# Nanobody replacements against a TrmH family RNA methyltransferase

The target was a bacterial TrmH family RNA methyltransferase.

Target sequence: MREERRKKIEEIYKKRDKNIIVVLEDIKDKHNAGATLRSCDALGILYVYFIFNKLETTYLPAELISSSVGSSKWLEYKIFDAKNFSNPTIACIEELKQNNFKIISSVIDENAIKLPDFKWPEKSALFLGNEAYGLSEEVLKLADYKLYIPMYGMVQSLNVAVAAGIFLYDYVAKKRFFNH

Starting nanobody, numbered sequentially rather than by an antibody scheme: QVQLQESGGGLVQAGGSLRLSCAASGSTSNILYMGWYRQAPGKEREFVAGIFYNGVTLYADSVKGRFTISRDNAKNTVYLQMNSLKPEDTAVYYCAVSTEYYIRFGRIEPENVNYWGQGTQVTVSS

Backbone model:
């Protein structure tokens, strides 16, 4: 039983997409982070990075990882925080660029690239920003691409976890079903 | 460079208790995480419990409810209170420090630990 479960976990792990990293910059609400992690697991994403530019920002990924909800345990996490780095966002971006990832910012800006028109780079790091003020100026300045979800109703923004699900499904659809 | 000194191991009857201690010295200002890992003969080193700099704790499923990790920040010391001990808890227990962390399978895996102690033996007899 234990050996059979270990082999299943390793097989699922090998199938996860290692070419996308989801980066959560200063996501304050742990429920939004948790919902995003569940979407990552369900869609076969492996890597999630957290950026905490302020130590008083209120939750720890460890609480989400240790919860009885098992889906988040199958992801790999890296944490860039203000205890370890003078500028966690810059440290994260430098590591991603060293590993040849393109920095993709999710924005609310109709002058950015529309999600349906976007062709995902081979190695993509998708940045999702704070619920109130979005992504930092550092991310916006250093991003290779700025990307938005076109909206046709009265609202001008979506909950960050909902937006994450839409971005990630577009990635999976284009990479697995339509990217010949 | 961080150096780790464990203490508190020993021989105990099943159902008994032990308290492990680990003091960190050297370059301690960048410690993000301290934890306990164990290795039984013929097995790989496995995660037991860990505590992050802000007090959040992680536990292996096999020890939840029986073991408690705590930290004295003033002394850079981590403690593992082990209650309701079982013969299968018999192992060498290692203190661990990470100055960065990479979390996999709900824990910090041994390959992502930056510094190890020399270990302390815990033996639980039936």
């Amino acid at each position: 039983m234990r050996e059979e479960r270990r082999k299943k976990i390793e097989e699922i792990y090998k199938k996860r997409d290692k070419n996308i990293i989801v980066v959560l910059e200063d996501i304050k609400d742990k429920h939004n982070a948790g919902a995003t992690l569940r979407s990552c697991d369900a869609l076969g994403i492996l890597y999630v990075y957290f950026i905490f530019n302020k130590l008083e920002t209120t939750y720890l990924p460890a609480e989400l990882i240790s919860s009885s909800v098992g889906s988040s345990k199958w992801l790999e996490y890296k944490i860039f925080d203000a205890k370890n780095f003078s500028n966690p966002t810059i440290a994260c971006i430098e590591e991603l660029k060293q590993n040849n990832f393109k920095i993709i910012s999710s924005v609310i800006d109709e002058n950015a690239i529309k999600l349906p028109d976007f062709k995902w780079p081979e190695k993509s790091a998708l940045f999702l920003g704070n619920e109130a003020y979005g992504l930092s100026e550092e991310v916006l300045k250093l991003a290779d691409y700025k990307l938005y979800i076109p909206m046709y109703g009265m609202v001008q923004s979506l909950n960050v976890a909902v937006a994450a699900g839409i971005f990630l499904y577009d990635y999976v659809a284009k990479k697995r079903f339509f990217n010949h | 460079q961080v150096q780790l000194q464990e203490s508190g191991g020993g021989l105990v009857q099943a159902g008994g208790s032990l308290r492990l201690s680990c003091a960190a010295s050297g370059s301690t200002s960048n410690i993000l995480y301290m934890g306990w890992y164990r290795q039984a003969p013929g097995k790989e080193r496995e995660f037991v419990a860990g505590i992050f700099y802000n007090g959040v704790t992680l536990y292996a499923d096999s020890v939840k409810g029986r073991f408690t990790i705590s930290r004295d920040n003033a002394k850079n010391t981590v403690y593992l209170q082990m209650n309701s001990l079982k013969p299968e808890d018999t192992a060498v227990y290692y203190c661990a420090v990470s100055t960065e962390y990479y979390i996999r399978f709900g824990r910090i895996e041994p390959e992502n630990v930056n510094y190890w102690g020399q270990g302390t033996q815990v033996t639980v007899s039936s």

Every structure and binding outcome here was computed, not measured.

## Round 1: F105A

Binder F105, in CDR3, lay against target Y13 and W74 and shared a backbone hydrogen bond with K73. With F105A, predicted affinity fell, and the starting nanobody remained the working design. No reliable pose emerged, probably because alanine could not fill the ring's place beside two aromatic residues.

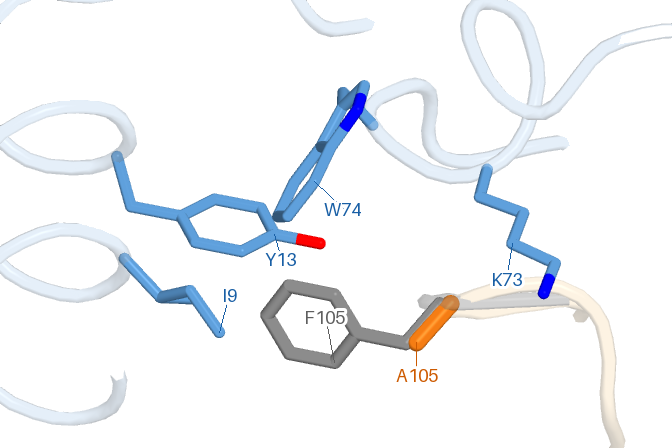
F105A near target Y13, K73 and W74, with the old side chain gray, the new one orange and target residues blue. These views use one predicted model apiece and draw its polar contacts as dashes; the discussion ignores those that don't recur across predictions.

## Round 2: Y53N

In CDR2, Y53 hydrogen-bonded to target D81 and rested against K83. The prediction for Y53N was a setback. The binder's placement became uncertain; asparagine may have been too short to preserve both contacts.

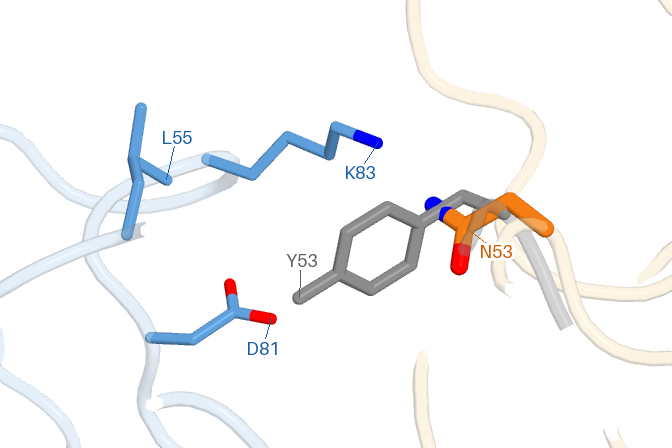
Y53N near target L55, D81 and K83.

## Round 3: N54Y+R104L

Binder N54 touched target L60, while R104 lay against target Y13 and formed a salt bridge with E76. Under N54Y+R104L, modelled binding was far worse. There was no dependable pose. Leucine cannot form a salt bridge, a plausible cost, though N54Y may also have contributed.

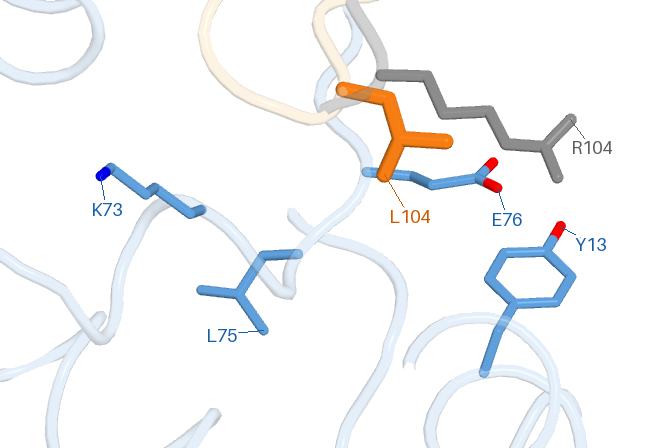
R104L near target Y13 and E76.

## Round 4: N54I+Y101Q+Y102D

Binder N54 contacted target L60, and Y101 target I79; binder Y102 lay along target E76 to K78, hydrogen-bonding to E76. Swapped into the working design, these replacements severely impaired predicted binding. No clear pose resulted. Losing two rings and placing an acid near target E76 could both have hurt.

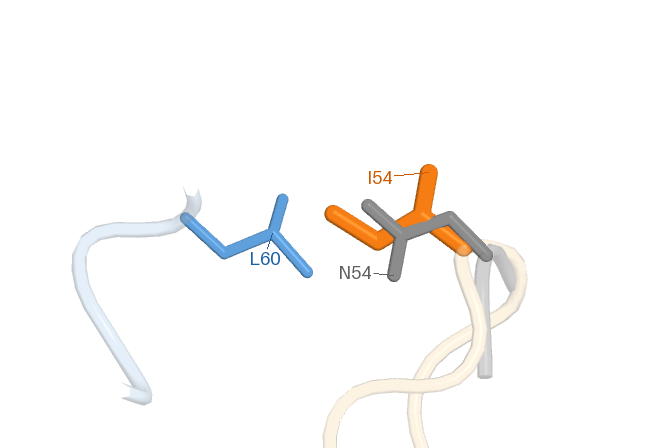
N54I near target L60, overlaid on the earlier pose.

## Round 5: Y53W+L58M+I103R

Binder Y53 met target D81 and K83, and binder L58 touched target A62. CDR3's I103 contacted target I65 and Y77, pairing backbones with the latter. The variant was predicted to bind far less strongly than the working design. It could not be placed reliably, perhaps because arginine brought charge into a hydrophobic contact.

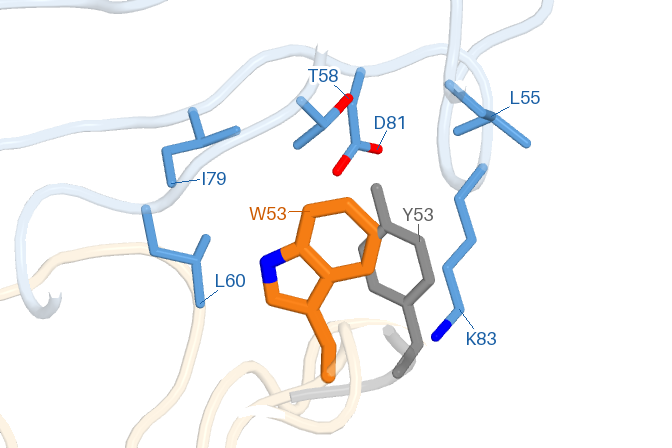
Y53W near target L55, T58, D81 and K83.

## Round 6: L32V+Y53W+E100T

CDR1's L32 touched target K83 and N84, binder Y53 met target D81 and K83, and binder E100 had no stable contact. The computed effect on binding was strongly favorable, and this became the working design.

V32 kept only target K83, and T100 remained without a steady partner. W53 gave up the hydrogen bond but spread across target L55, T58 and K83. Binder N30 gained a backbone hydrogen bond to target N84, and Y101 gained packing against target D81, while binder F52 and N54 lost target A62 and L60, respectively. The broader ring or the removal of a negative charge may have helped, but neither was tested alone.

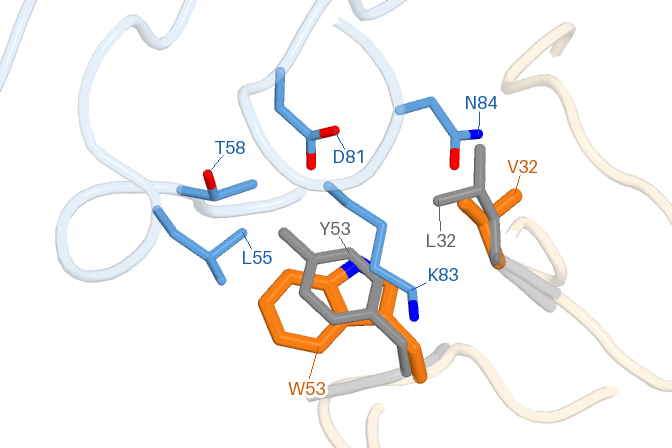
Y53W and L32V near target L55, T58, K83 and N84.

## Round 7: N30H+R104W

Binder N30 made a backbone hydrogen bond to target N84, and R104 engaged target Y13 and E76. With N30H+R104W, predicted affinity fell sharply. The pose shifted, with H30 hydrogen-bonding to target N84 and W104 lying against target I9 and E76. That packing apparently did not make up for the lost salt bridge.

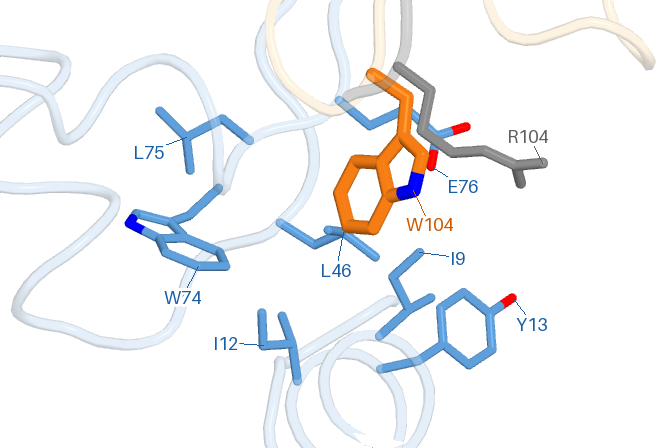
R104W near target I9, Y13 and E76.

## Round 8: Y101V+I103R+G106L

Binder Y101 contacted target L60, I79 and D81, hydrogen-bonding to D81 and the I79 backbone. Binder I103 paired backbones with target Y77, and G106 grazed target K73. The prediction was a major setback. No trustworthy pose remained, possibly because the first two replacements disturbed CDR3's pairing with the target strand.

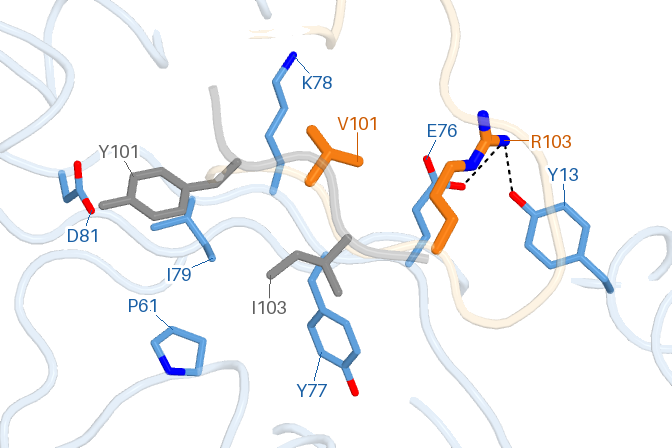
Y101V and I103R near target Y77, I79 and D81.

## Round 9: F52Y+I103L+F105Y

Binder F52 touched target L60, I103 paired with target Y77, and F105 met target Y13, K73 and W74. Under these replacements, modelled binding was far worse.

Y52 added target A62 and L103 added target I79, but Y105 lost target Y13. Binder S29 and N30 also lost their hydrogen bonds to target K83 and N84. Conservative changes may thus have loosened CDR1 from a distance.

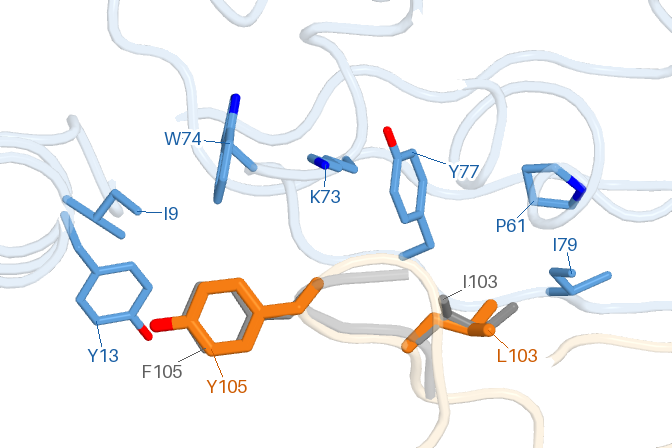
I103L and F105Y near target Y13, W74, Y77 and I79.

## Round 10: G106T

Binder G106 only brushed target K73. Introducing G106T boosted predicted binding, and it was carried forward. T106 settled against target K73, although binder W53 lost target L55 and T58. A side chain probably supplied contact surface that glycine lacked.

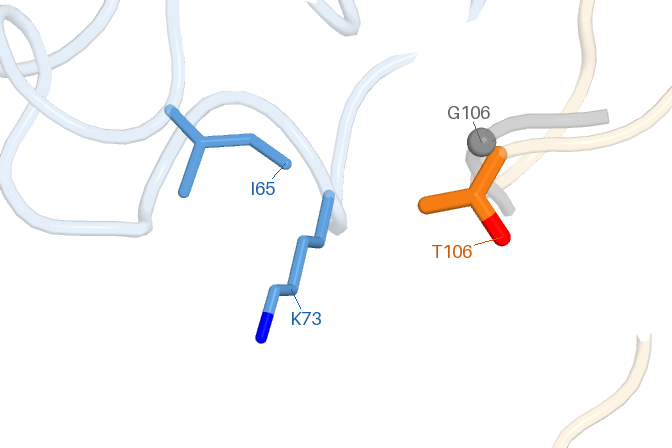
G106T near target I65 and K73.

## Round 11: V56P+L58D+Y101D

Binder V56 touched target L60 and E63, binder L58 skimmed target A62, and Y101 held target L60, I79 and D81. The variant was expected to bind much less strongly than the working design. Its pose was unresolved. Proline may have distorted CDR2, and the new acids may have repelled target E63 and D81.

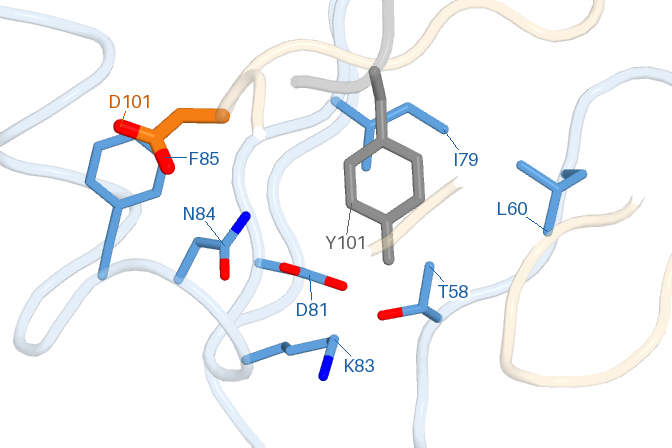
Y101D near target L60, I79 and D81, overlaid on the earlier pose.

## Round 12: F52I

CDR2's F52 rested on target L60. The computed effect of F52I on binding was strongly unfavorable. No convincing pose was found, suggesting that hydrophobicity alone could not substitute for the flat ring.

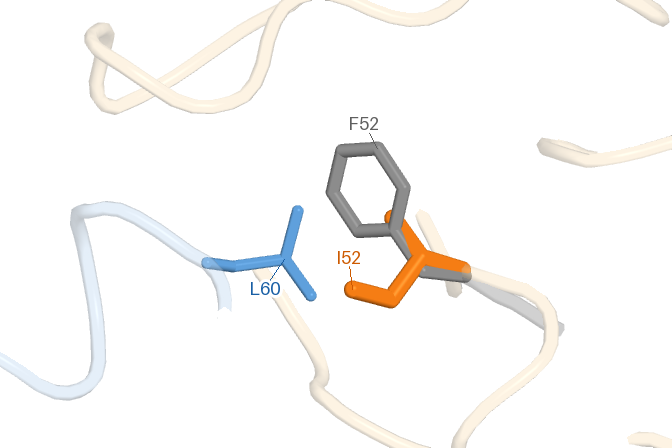
F52I near target L60, overlaid on the earlier pose.

## Round 13: I103V+F105I

Binder I103 contacted target P61 and Y77. F105 now sat among target I9, Y13, L46, W74 and L75, pairing backbones with L75. With I103V+F105I, predicted affinity dropped steeply. Placement was uncertain, and the smaller side chains probably underfilled these hydrophobic sites.

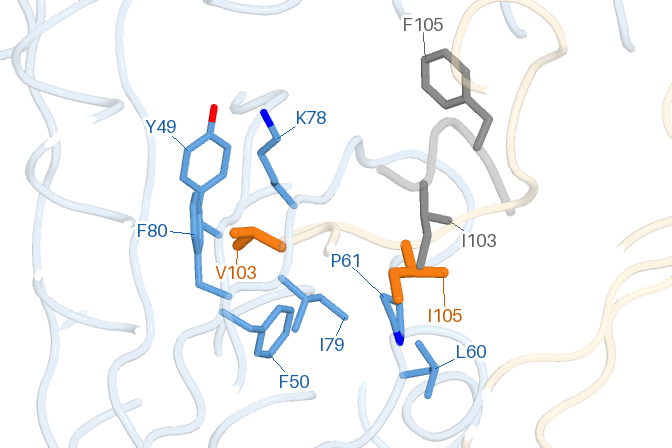
F105I and I103V near target Y49, P61 and I79, overlaid on the earlier pose.

## Round 14: R104N

Binder R104 formed a salt bridge with target E76. R104N was a large predicted setback. It gave no reliable pose, and as a lone replacement it suggested a need for positive charge, reach or both.

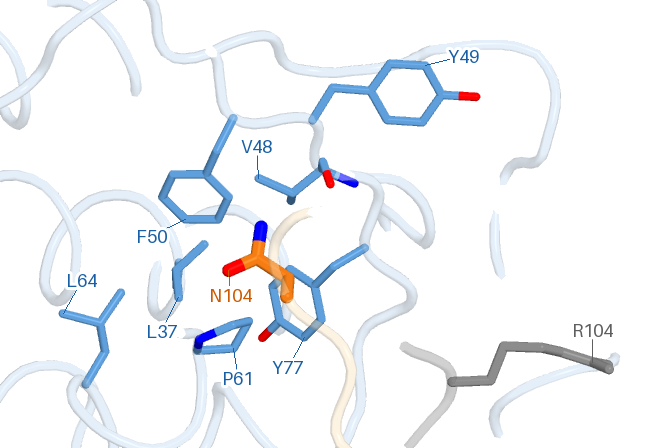
R104N near target V48, Y49 and Y77, overlaid on the earlier pose.

## Round 15: Y101K+F105W

Binder Y101 engaged target L60, I79 and D81, while F105 occupied the patch around target Y13 and W74. Under Y101K+F105W, modelled binding was much worse. Without a credible pose, loss of the tyrosine ring could not be distinguished from possible crowding by tryptophan.

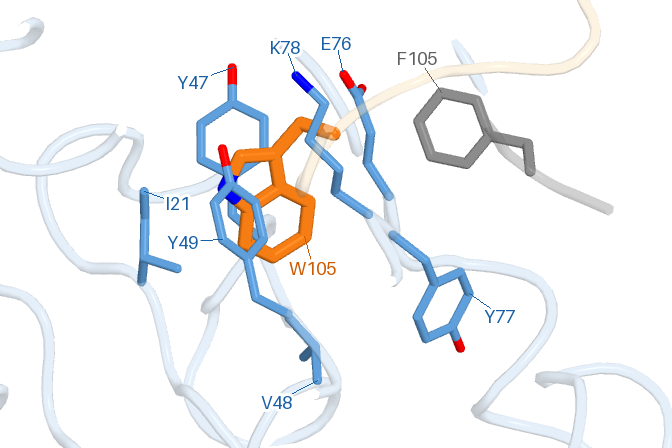
F105W near target Y47, Y49 and E76, overlaid on the earlier pose.

## Round 16: Y101L

Binder Y101 combined packing on target L60 and I79 with a hydrogen bond to D81. Swapped into the working design, Y101L greatly impaired predicted binding. The complex was poorly defined, probably because leucine offered neither the ring nor the hydroxyl.

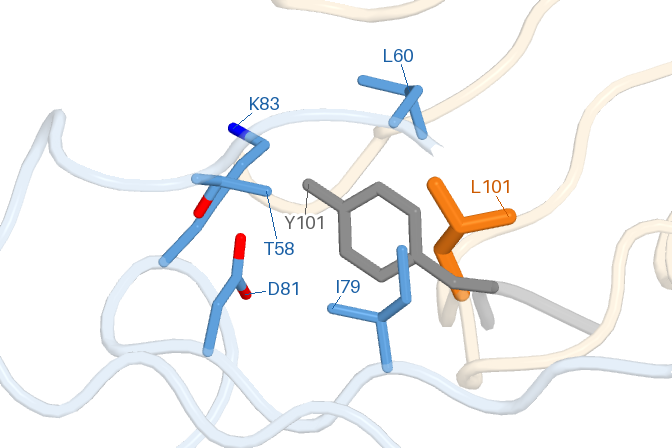
Y101L near target L60, I79 and D81, overlaid on the earlier pose.

## Round 17: N30G+Y101R

Binder N30 bonded through its backbone to target N84, and Y101 met target L60, I79 and D81. The variant was predicted to bind far more weakly than the working design. No firm pose emerged. Arginine may have fitted poorly despite the nearby acid, and glycine may have loosened CDR1.

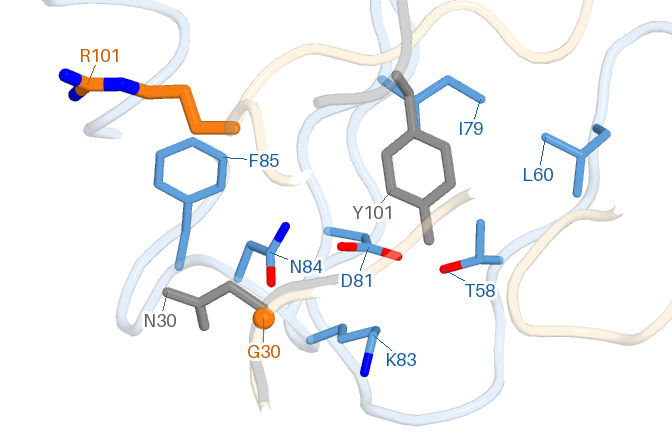
Y101R and N30G near target I79, D81 and N84, overlaid on the earlier pose.

## Round 18: R104K+T106L

Binder R104 formed the salt bridge with target E76, and T106 touched target K73. The computed effect on binding was favorable, and both replacements were kept.

K104 preserved the salt bridge and added target Y13. L106 reached target P61, A62, I65, S72 and K73, while binder V32 lost target K83 and F105 lost target I9. Wider hydrophobic contact with the charge retained was a likely explanation, though neither replacement was isolated.

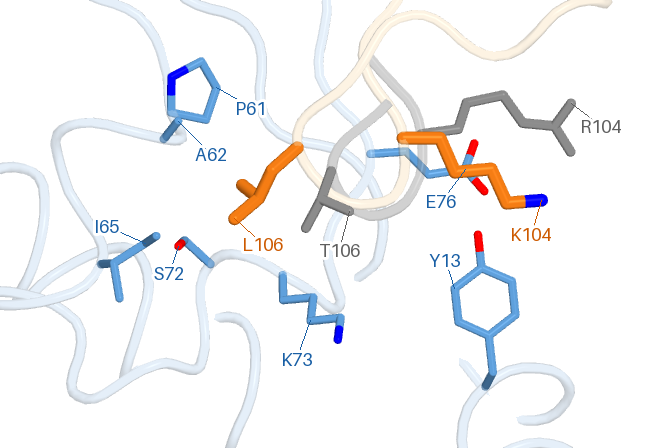
T106L and R104K near target Y13, P61, I65, K73 and E76.

## The resulting design

The best design carried L32V+Y53W+E100T+R104K+G106L and was predicted to bind far better than the start, with a confidently modelled interface.

Final sequence: QVQLQESGGGLVQAGGSLRLSCAASGSTSNIVYMGWYRQAPGKEREFVAGIFWNGVTLYADSVKGRFTISRDNAKNTVYLQMNSLKPEDTAVYYCAVSTTYYIKFLRIEPENVNYWGQGTQVTVSS

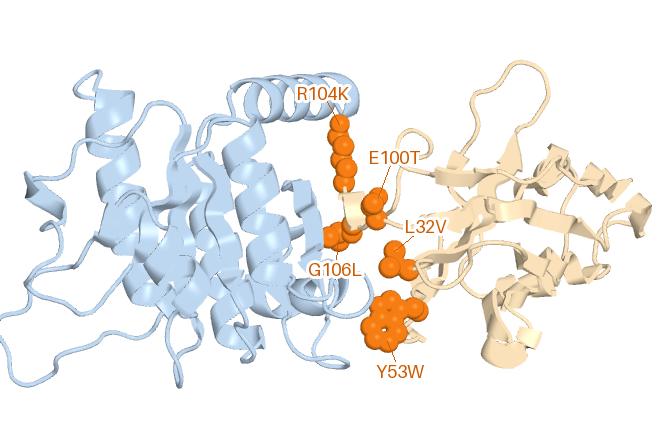
The final complex, with the target pale blue, the binder pale orange and side chains differing from the start as orange spheres.

## What the predictions favored

The modelled interface centred on CDR3 running along target E76 to I79. The predictions favored tyrosine at binder 101 for packing and hydrogen bonding, and a long, positive side chain at 104 facing target E76. At binder 106, threonine beat glycine, and leucine alongside K104 did better still. Binder Y102 and I103 were retained, although they were only ever changed in combinations. Phenylalanine was preferred at binder 105, but it was not among the final design's main contacts.

Elsewhere, the predictions favored binder F52 against target L60, an aromatic residue at binder 53 against target K83, and CDR1 backbone hydrogen bonds to target K83 and N84. They argued against removing the rings at binder 52, 53, 101 or 105, neutralizing 104, or, less certainly, putting charge at 101 or 103.